# Side-chain swaps in a nanobody against a phage gp6-like connector protein

The target is the phage gp6-like head-tail connector protein from Eubacteriales.

Target sequence: MTAAGRAAEADERLAACKKYMKVDYDEDDELIAGLMQANDAYLSGAGVRREINPAQHDLIVQAMTLQMYDARGADTPQQALETVPPVVRQMLNQLKLRCNYGGADDGGTSG

Starting nanobody, numbered sequentially along the chain: EVQLVESGGGLVQAGGSLRLSCAASGFDISFARMYWYRQAPGKEREWVAAIFSGGRTKYADSVKGRFTISRDNSKNTVYLQMNSLKPEDTAVYYCNVDILSESLILEDYWGQGTQVTVSS

Computed backbone of the complex, before any changes:
Amino acid sequence: MTAAGRAAEADERLAACKKYMKVDYDEDDELIAGLMQANDAYLSGAGVRREINPAQHDLIVQAMTLQMYDARGADTPQQALETVPPVVRQMLNQLKLRCNYGGADDGGTSG
Amino acid sequence: EVQLVESGGGLVQAGGSLRLSCAASGFDISFARMYWYRQAPGKEREWVAAIFSGGRTKYADSVKGRFTISRDNSKNTVYLQMNSLKPEDTAVYYCNVDILSESLILEDYWGQGTQVTVSS
């Protein structure tokens, strides 16, 4: 994927997150993108690969990002997970299982 | 059950000040985005101010420098301090909150409103 393709995908993900969070202005774009990156890194560190289920991955990130953007007591992804509705943690657990046992097999890149 | 109850409206002279309160129940305001909206007779409801769970605030251009949104988390209450009031500020003022549901949808809730009337 080219640098231009990565930038376009990031812009689309930011726009989708802003729509989810009901944010209609651009003033906080850098803040929101930074929060999304923190949540992306947290999920990656937990063994989640986005390509397995991009829609579920992004919904988890959006819910966590919303909590960090709005909530005073959620300064980290772990704290965001403590404050989201329990269904978010259930979705994360399901996605982690799928990434470990039922994810796409690309054969040549595991390792 | 989520409820929002506005109070503090009334009749005030132009140039005067008034402080509105929105007492919230059924959720903790420290984790929510809270808003003030207003609706003048014959007009659409318009956004006035927002306070985020982290304490950040935002204002409509028409009220910047005159109105201040604030909150007291220990009383679960949001305020709107309105200074330098103009007849154009006459409206019913509504408190509003966005809450993330267990279905992961942001749901908004409204109070019943409090009337502010600014006489010239």

All structures and changes in binding described here are predictions, not measurements.

## 1. R33P

Swapping R33 in the nanobody's CDR1 for proline is predicted to weaken binding sharply. The arginine forms a salt bridge with target D70 and a hydrogen bond to the backbone of target M21. Proline can do neither, and it also constrains the chain. The variant cannot be placed reliably on the target, so either effect could be responsible. The starting design remains the current lead.

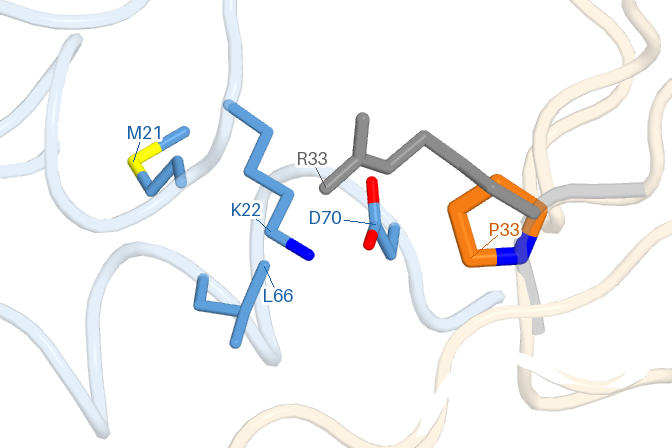
R33P laid onto the earlier pose, with the old side chain gray, the new one orange, and target M21, K22, L66 and D70 blue. Here and below, any dashes link polar atoms that lie close in one sampled model; a bond that most other predictions lack is treated as absent in the text.

## 2. L100V

With L100V in CDR3, predicted affinity is lower, and the swap is dropped. The leucine rests against target L66 and P85, a nonpolar patch. Valine is also hydrophobic, but it is shorter and branches closer to the backbone. It may fit that patch less well, although there is no dependable pose to confirm this.

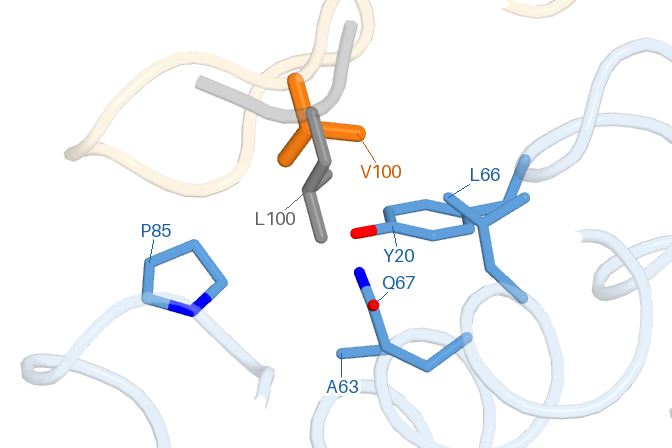
L100V beside target A63, L66, Q67 and P85.

## 3. L106Y

The modelled interaction gets weaker when L106 in CDR3 becomes tyrosine. In the current lead, this leucine lies against target M21, K22 and L66, while its backbone hydrogen-bonds to K22. A large ring with a polar tip may be hard to accommodate there, but the variant's placement is too uncertain to tell. Leucine stays.

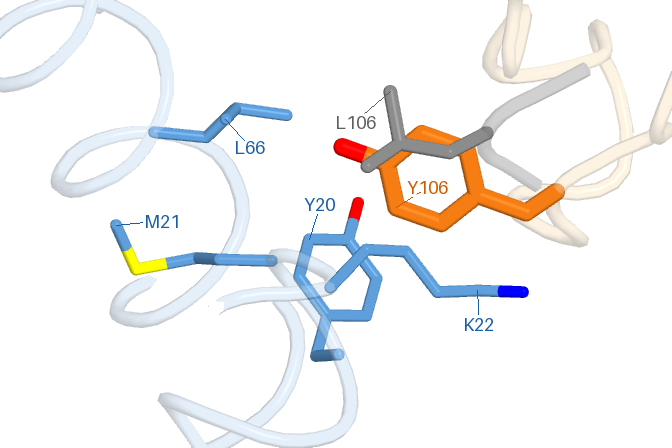
L106Y with target Y20, M21, K22 and L66.

## 4. L100F

Phenylalanine at CDR3 position 100 is predicted to weaken binding, so the lead is unchanged. No trustworthy pose shows what becomes of the leucine's contacts with target L66 and P85. Since a smaller and a larger hydrophobic residue both fall short, the position probably depends on shape as well as greasiness.

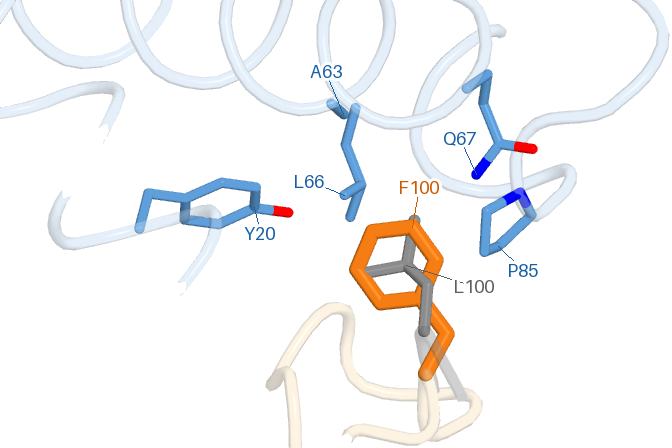
L100F near target Y20, A63, L66 and P85.

## 5. R56W

Predicted affinity is much higher with R56W in CDR2. The arginine lies against target Y69 and hydrogen-bonds to its backbone. Tryptophan preserves those interactions, adds a hydrogen bond to the backbone of target D70, and extends its packing to target D70 and R72.

The broad indole ring, with its NH donor, seems well suited to this stretch, where a target helix gives way to a loop. Removing a positive charge near target R72 may help too. Nanobody R33 loses its packing against D70 but retains the salt bridge. This variant becomes the current lead.

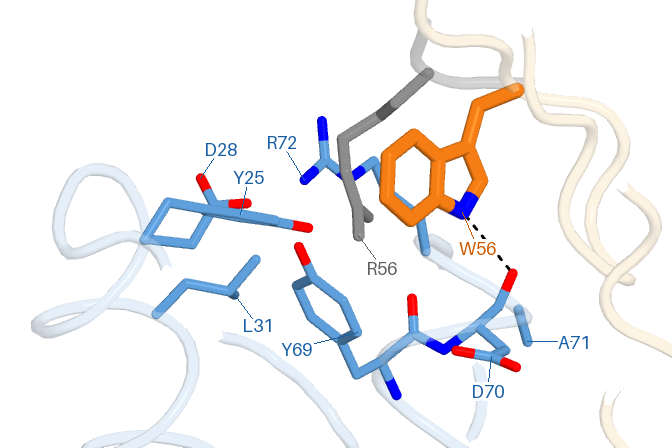
R56W among target Y25, Y69, D70, A71 and R72.

## 6. E102P

E102P in CDR3 leaves predicted affinity essentially unchanged. The glutamate only grazes target P85 and V87, and proline makes no lasting contact. That suggests a peripheral position, where neither the charge nor added rigidity counts for much. The swap is not kept.

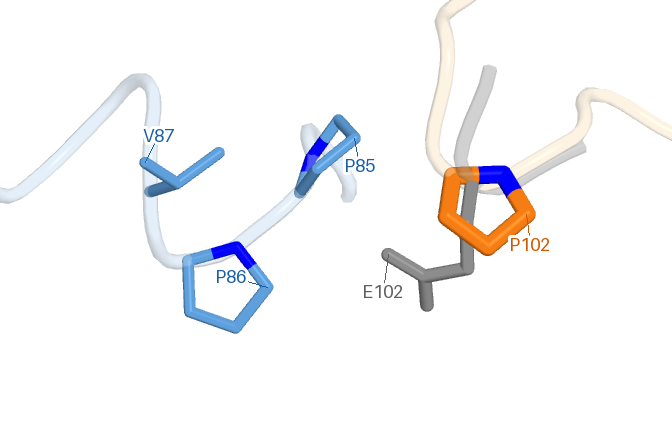
E102P next to target P85, P86 and V87.

## 7. F52L

Replacing F52 in CDR2 with leucine makes the modelled interaction much weaker. In the current lead, the phenylalanine sits against target D70. Leucine touches both D70 and Y69, yet nanobody W56 loses its hydrogen bonds to the backbone of those residues. The phenyl ring may therefore help hold the neighbouring part of CDR2 in position, and it stays.

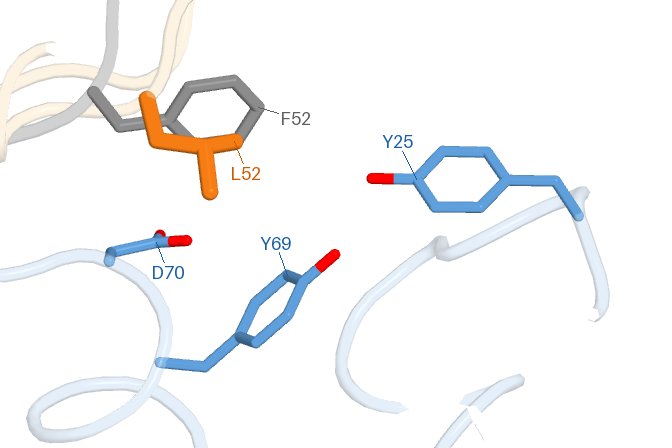
F52L with target Y25, Y69 and D70.

## 8. S53N

The CDR2 swap S53N is predicted to weaken binding and is set aside. The serine hydroxyl hydrogen-bonds to the backbone of target D70 and A71. Asparagine keeps the bond to A71 but merely leans against D70. A short side chain probably places its polar group better when the target's main chain is this close.

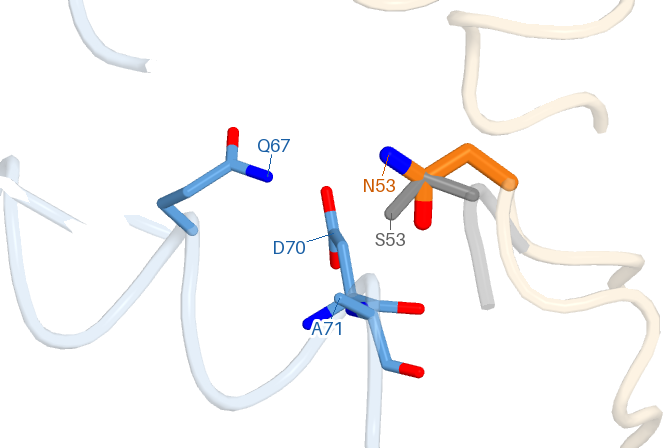
S53N alongside target Q67, D70 and A71.

## 9. K58H

Predicted affinity falls when histidine replaces K58 in CDR2. Lysine lies along target Y25 and forms a salt bridge with target E27, both in a loop. Histidine retains the Y25 contact and loses the salt bridge, plausibly because it is shorter and mostly uncharged at neutral pH. The current lead still carries only R56W.

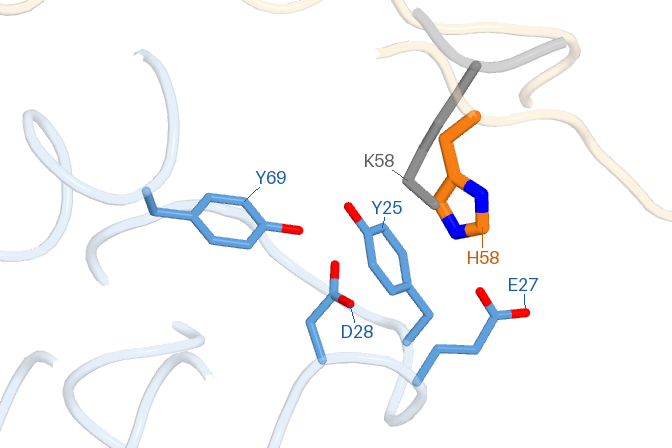
K58H near target Y25, E27, D28 and Y69.

## 10. R33Y

Tyrosine at CDR1 position 33 is predicted to weaken binding greatly. The swap removes the arginine that pairs with target D70 and bonds to the backbone of target M21, and no reliable bound arrangement emerges. Proline and tyrosine are very different, so their shared outcome points to the loss of arginine's charge and hydrogen bonding. R33 is retained.

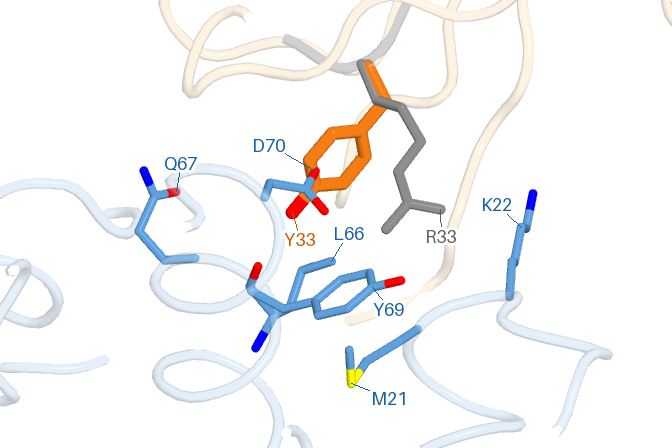
R33Y laid onto the earlier pose, with target M21, K22, Y69 and D70.

## 11. D108E

The modelled interaction is about as strong with D108E in CDR3 as without it. Either acid only brushes target K22. Elsewhere, nanobody D98 gains contact with K22, while nanobody W56 loses its hydrogen bond to the backbone of target Y69. These changes may offset each other or simply matter little. The lead keeps aspartate.

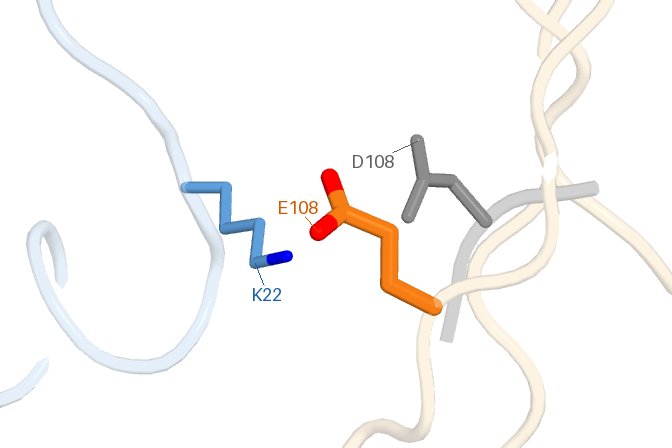
D108E beside target K22.

## 12. K58R

Arginine at CDR2 position 58 is predicted to strengthen binding. Like lysine, it lies against target Y25 and forms a salt bridge with target E27, so the contacts alone do not explain the gain. Its longer reach and flat guanidinium group may offer better geometry with the same partners. The current lead now carries R56W and K58R.

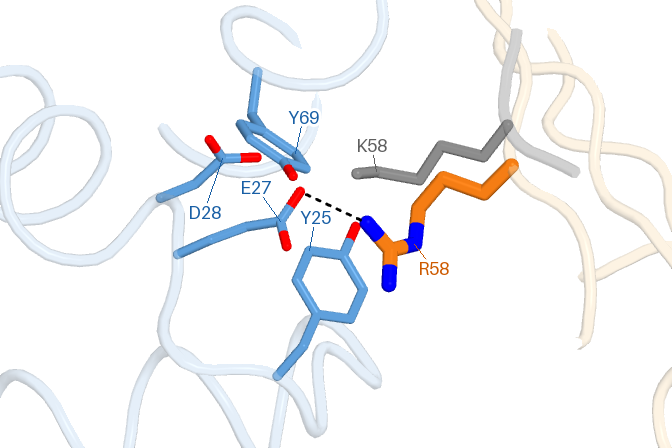
K58R with target Y25, E27, D28 and Y69.

## 13. F52H

With F52H in CDR2, predicted affinity is much lower. Histidine keeps phenylalanine's contact with target D70, and also touches target Y69 and hydrogen-bonds to its backbone. However, the nanobody shifts. Its R33 and Y35 gain bonds to the backbone of target K22, but S53 loses its bond to target A71, G54 its backbone bond to D70, and W56 its packing against Y69. The new contacts apparently cannot repay the disruption of CDR2, and the swap is dropped.

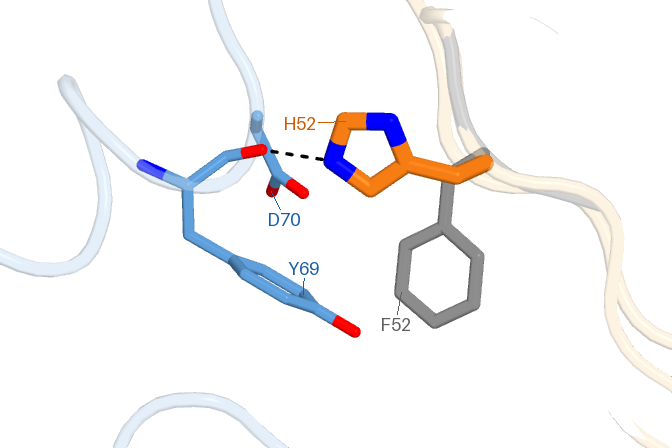
F52H with target Y69 and D70, the old binder laid onto the new pose.

## 14. F52N

Asparagine at the same position makes the modelled interaction far weaker. It trades phenylalanine's packing against target D70 for a hydrogen bond to the backbone of target Y69, and the pose moves. Nanobody Y35, Y37 and W47 pick up contacts with target K22, D24 and Y25, respectively. Meanwhile, nanobody G54 and W56 lose their bonds to D70, and W56 no longer rests against Y69. Leucine, histidine and asparagine all disturb W56, which supports a bracing role for F52. The lead is unchanged.

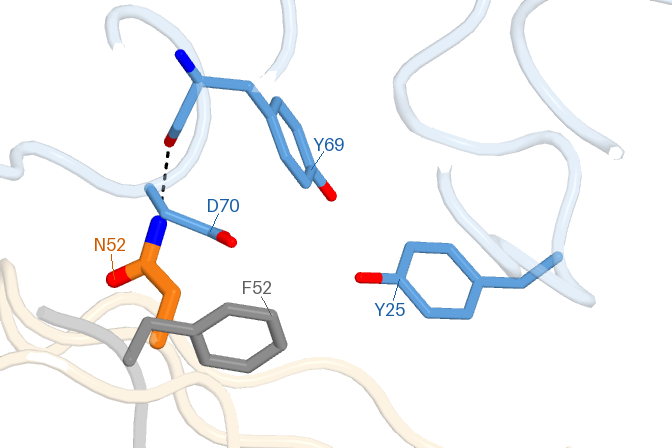
F52N near target Y25, Y69 and D70.

## 15. L100R

L100R in CDR3 is predicted to weaken binding substantially. Leucine contacts target L66, whereas arginine lies against target Y20 and bonds to its backbone. The nanobody repositions, and its L104 loses a backbone bond to Y20 and contact with target A63. Nanobody S53 also loses its bond to target A71, although R58 gains a salt bridge with target D28. A long, charged side chain seems a poor match for the space leucine fills, so leucine stays.

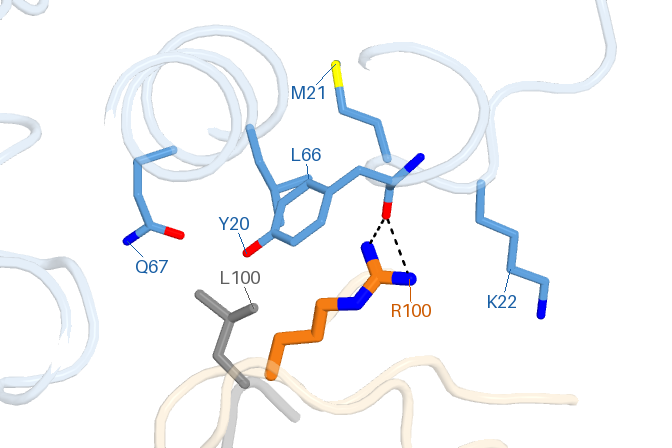
L100R among target Y20, M21, K22 and L66.

## 16. S53K

Predicted affinity is lower with lysine at CDR2 position 53. It keeps the main-chain bond to target D70 and adds a hydrogen bond to target Q67 and a salt bridge with target D75. Gone are the serine hydroxyl's bonds to the backbone of target D70 and A71, along with a backbone bond to target Q79. Nanobody L100 and L104 gain contact with target P85, while L104 leaves target A63. As with asparagine, serine's close hydrogen bonding appears worth more than what replaces it, and S53 is kept.

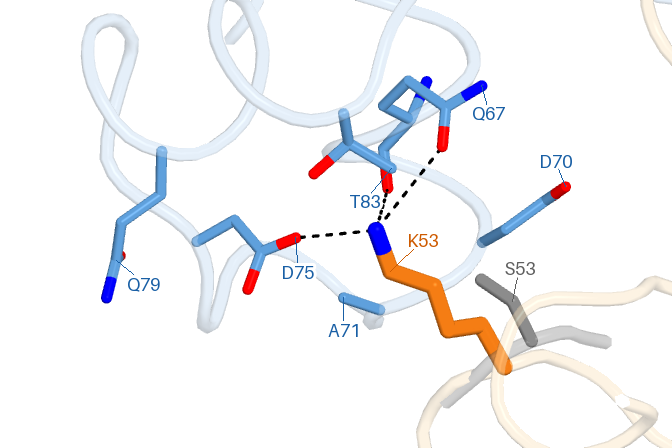
S53K with target Q67, D70, A71, D75 and Q79.

## 17. L104R

The modelled interaction gets much weaker when L104 in CDR3 becomes arginine. Leucine nestles among target L59, A63, V87, V88 and M91, all nonpolar helical residues, and its backbone bonds to target Y20. Arginine finds no stable contact, probably because burying a charge there is costly. The pose changes, and new salt bridges from nanobody R58 to target D28 and from nanobody D108 to target K22 do not make up the difference. The swap is dropped.

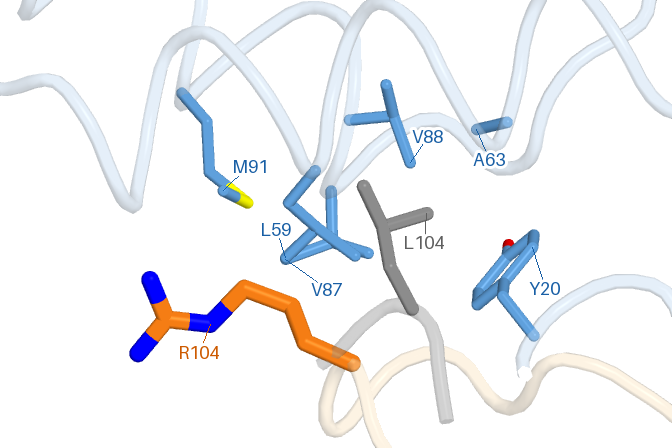
L104R with target Y20, L59, A63, V87, V88 and M91.

## The resulting design and what the target favors

The best design overall carries R56W and K58R. Its predicted affinity is much higher than that of the starting nanobody, and its interface is modelled with moderate confidence.

Final sequence: EVQLVESGGGLVQAGGSLRLSCAASGFDISFARMYWYRQAPGKEREWVAAIFSGGWTRYADSVKGRFTISRDNSKNTVYLQMNSLKPEDTAVYYCNVDILSESLILEDYWGQGTQVTVSS

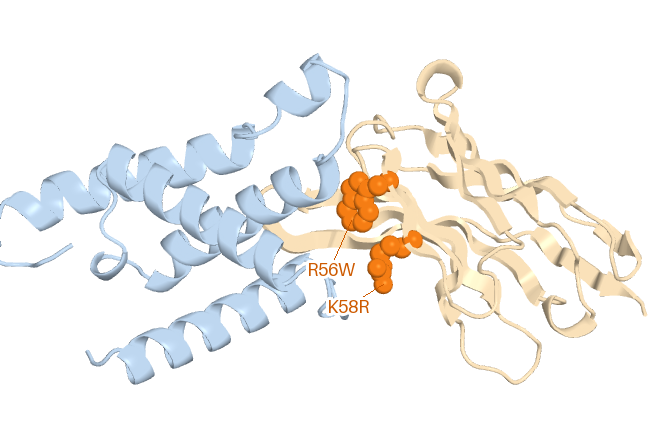
The whole final complex, with the target pale blue, the nanobody pale orange, and the R56W and K58R side chains as orange spheres.

Around target Y69 to R72, the predictions favor a closely fitted CDR2. That means tryptophan at 56 for broad packing and hydrogen bonding, a small serine at 53 to bond to the target backbone, and phenylalanine at 52, apparently to support the loop. Nanobody G54 adds a main-chain bond, though it is never varied.

For the target's acidic residues, they favor arginine at nanobody position 33, facing D70, and at 58, facing E27. At 58, lysine comes second and histidine third.

On the nonpolar helical surface, they favor leucines in CDR3, with L104 in the hydrophobic cluster and L100 and L106 against target L66. Nanobody positions 102 and 108 look more tolerant, on the evidence of one swap each.

The predictions argue against putting arginine at 100 or 104, changing side-chain size at 100, enlarging 53 or 106, and replacing R33 or F52. They also favor judging a swap across the whole interface, since several variants gain a hydrogen bond or salt bridge yet have lower predicted affinity as established contacts are lost.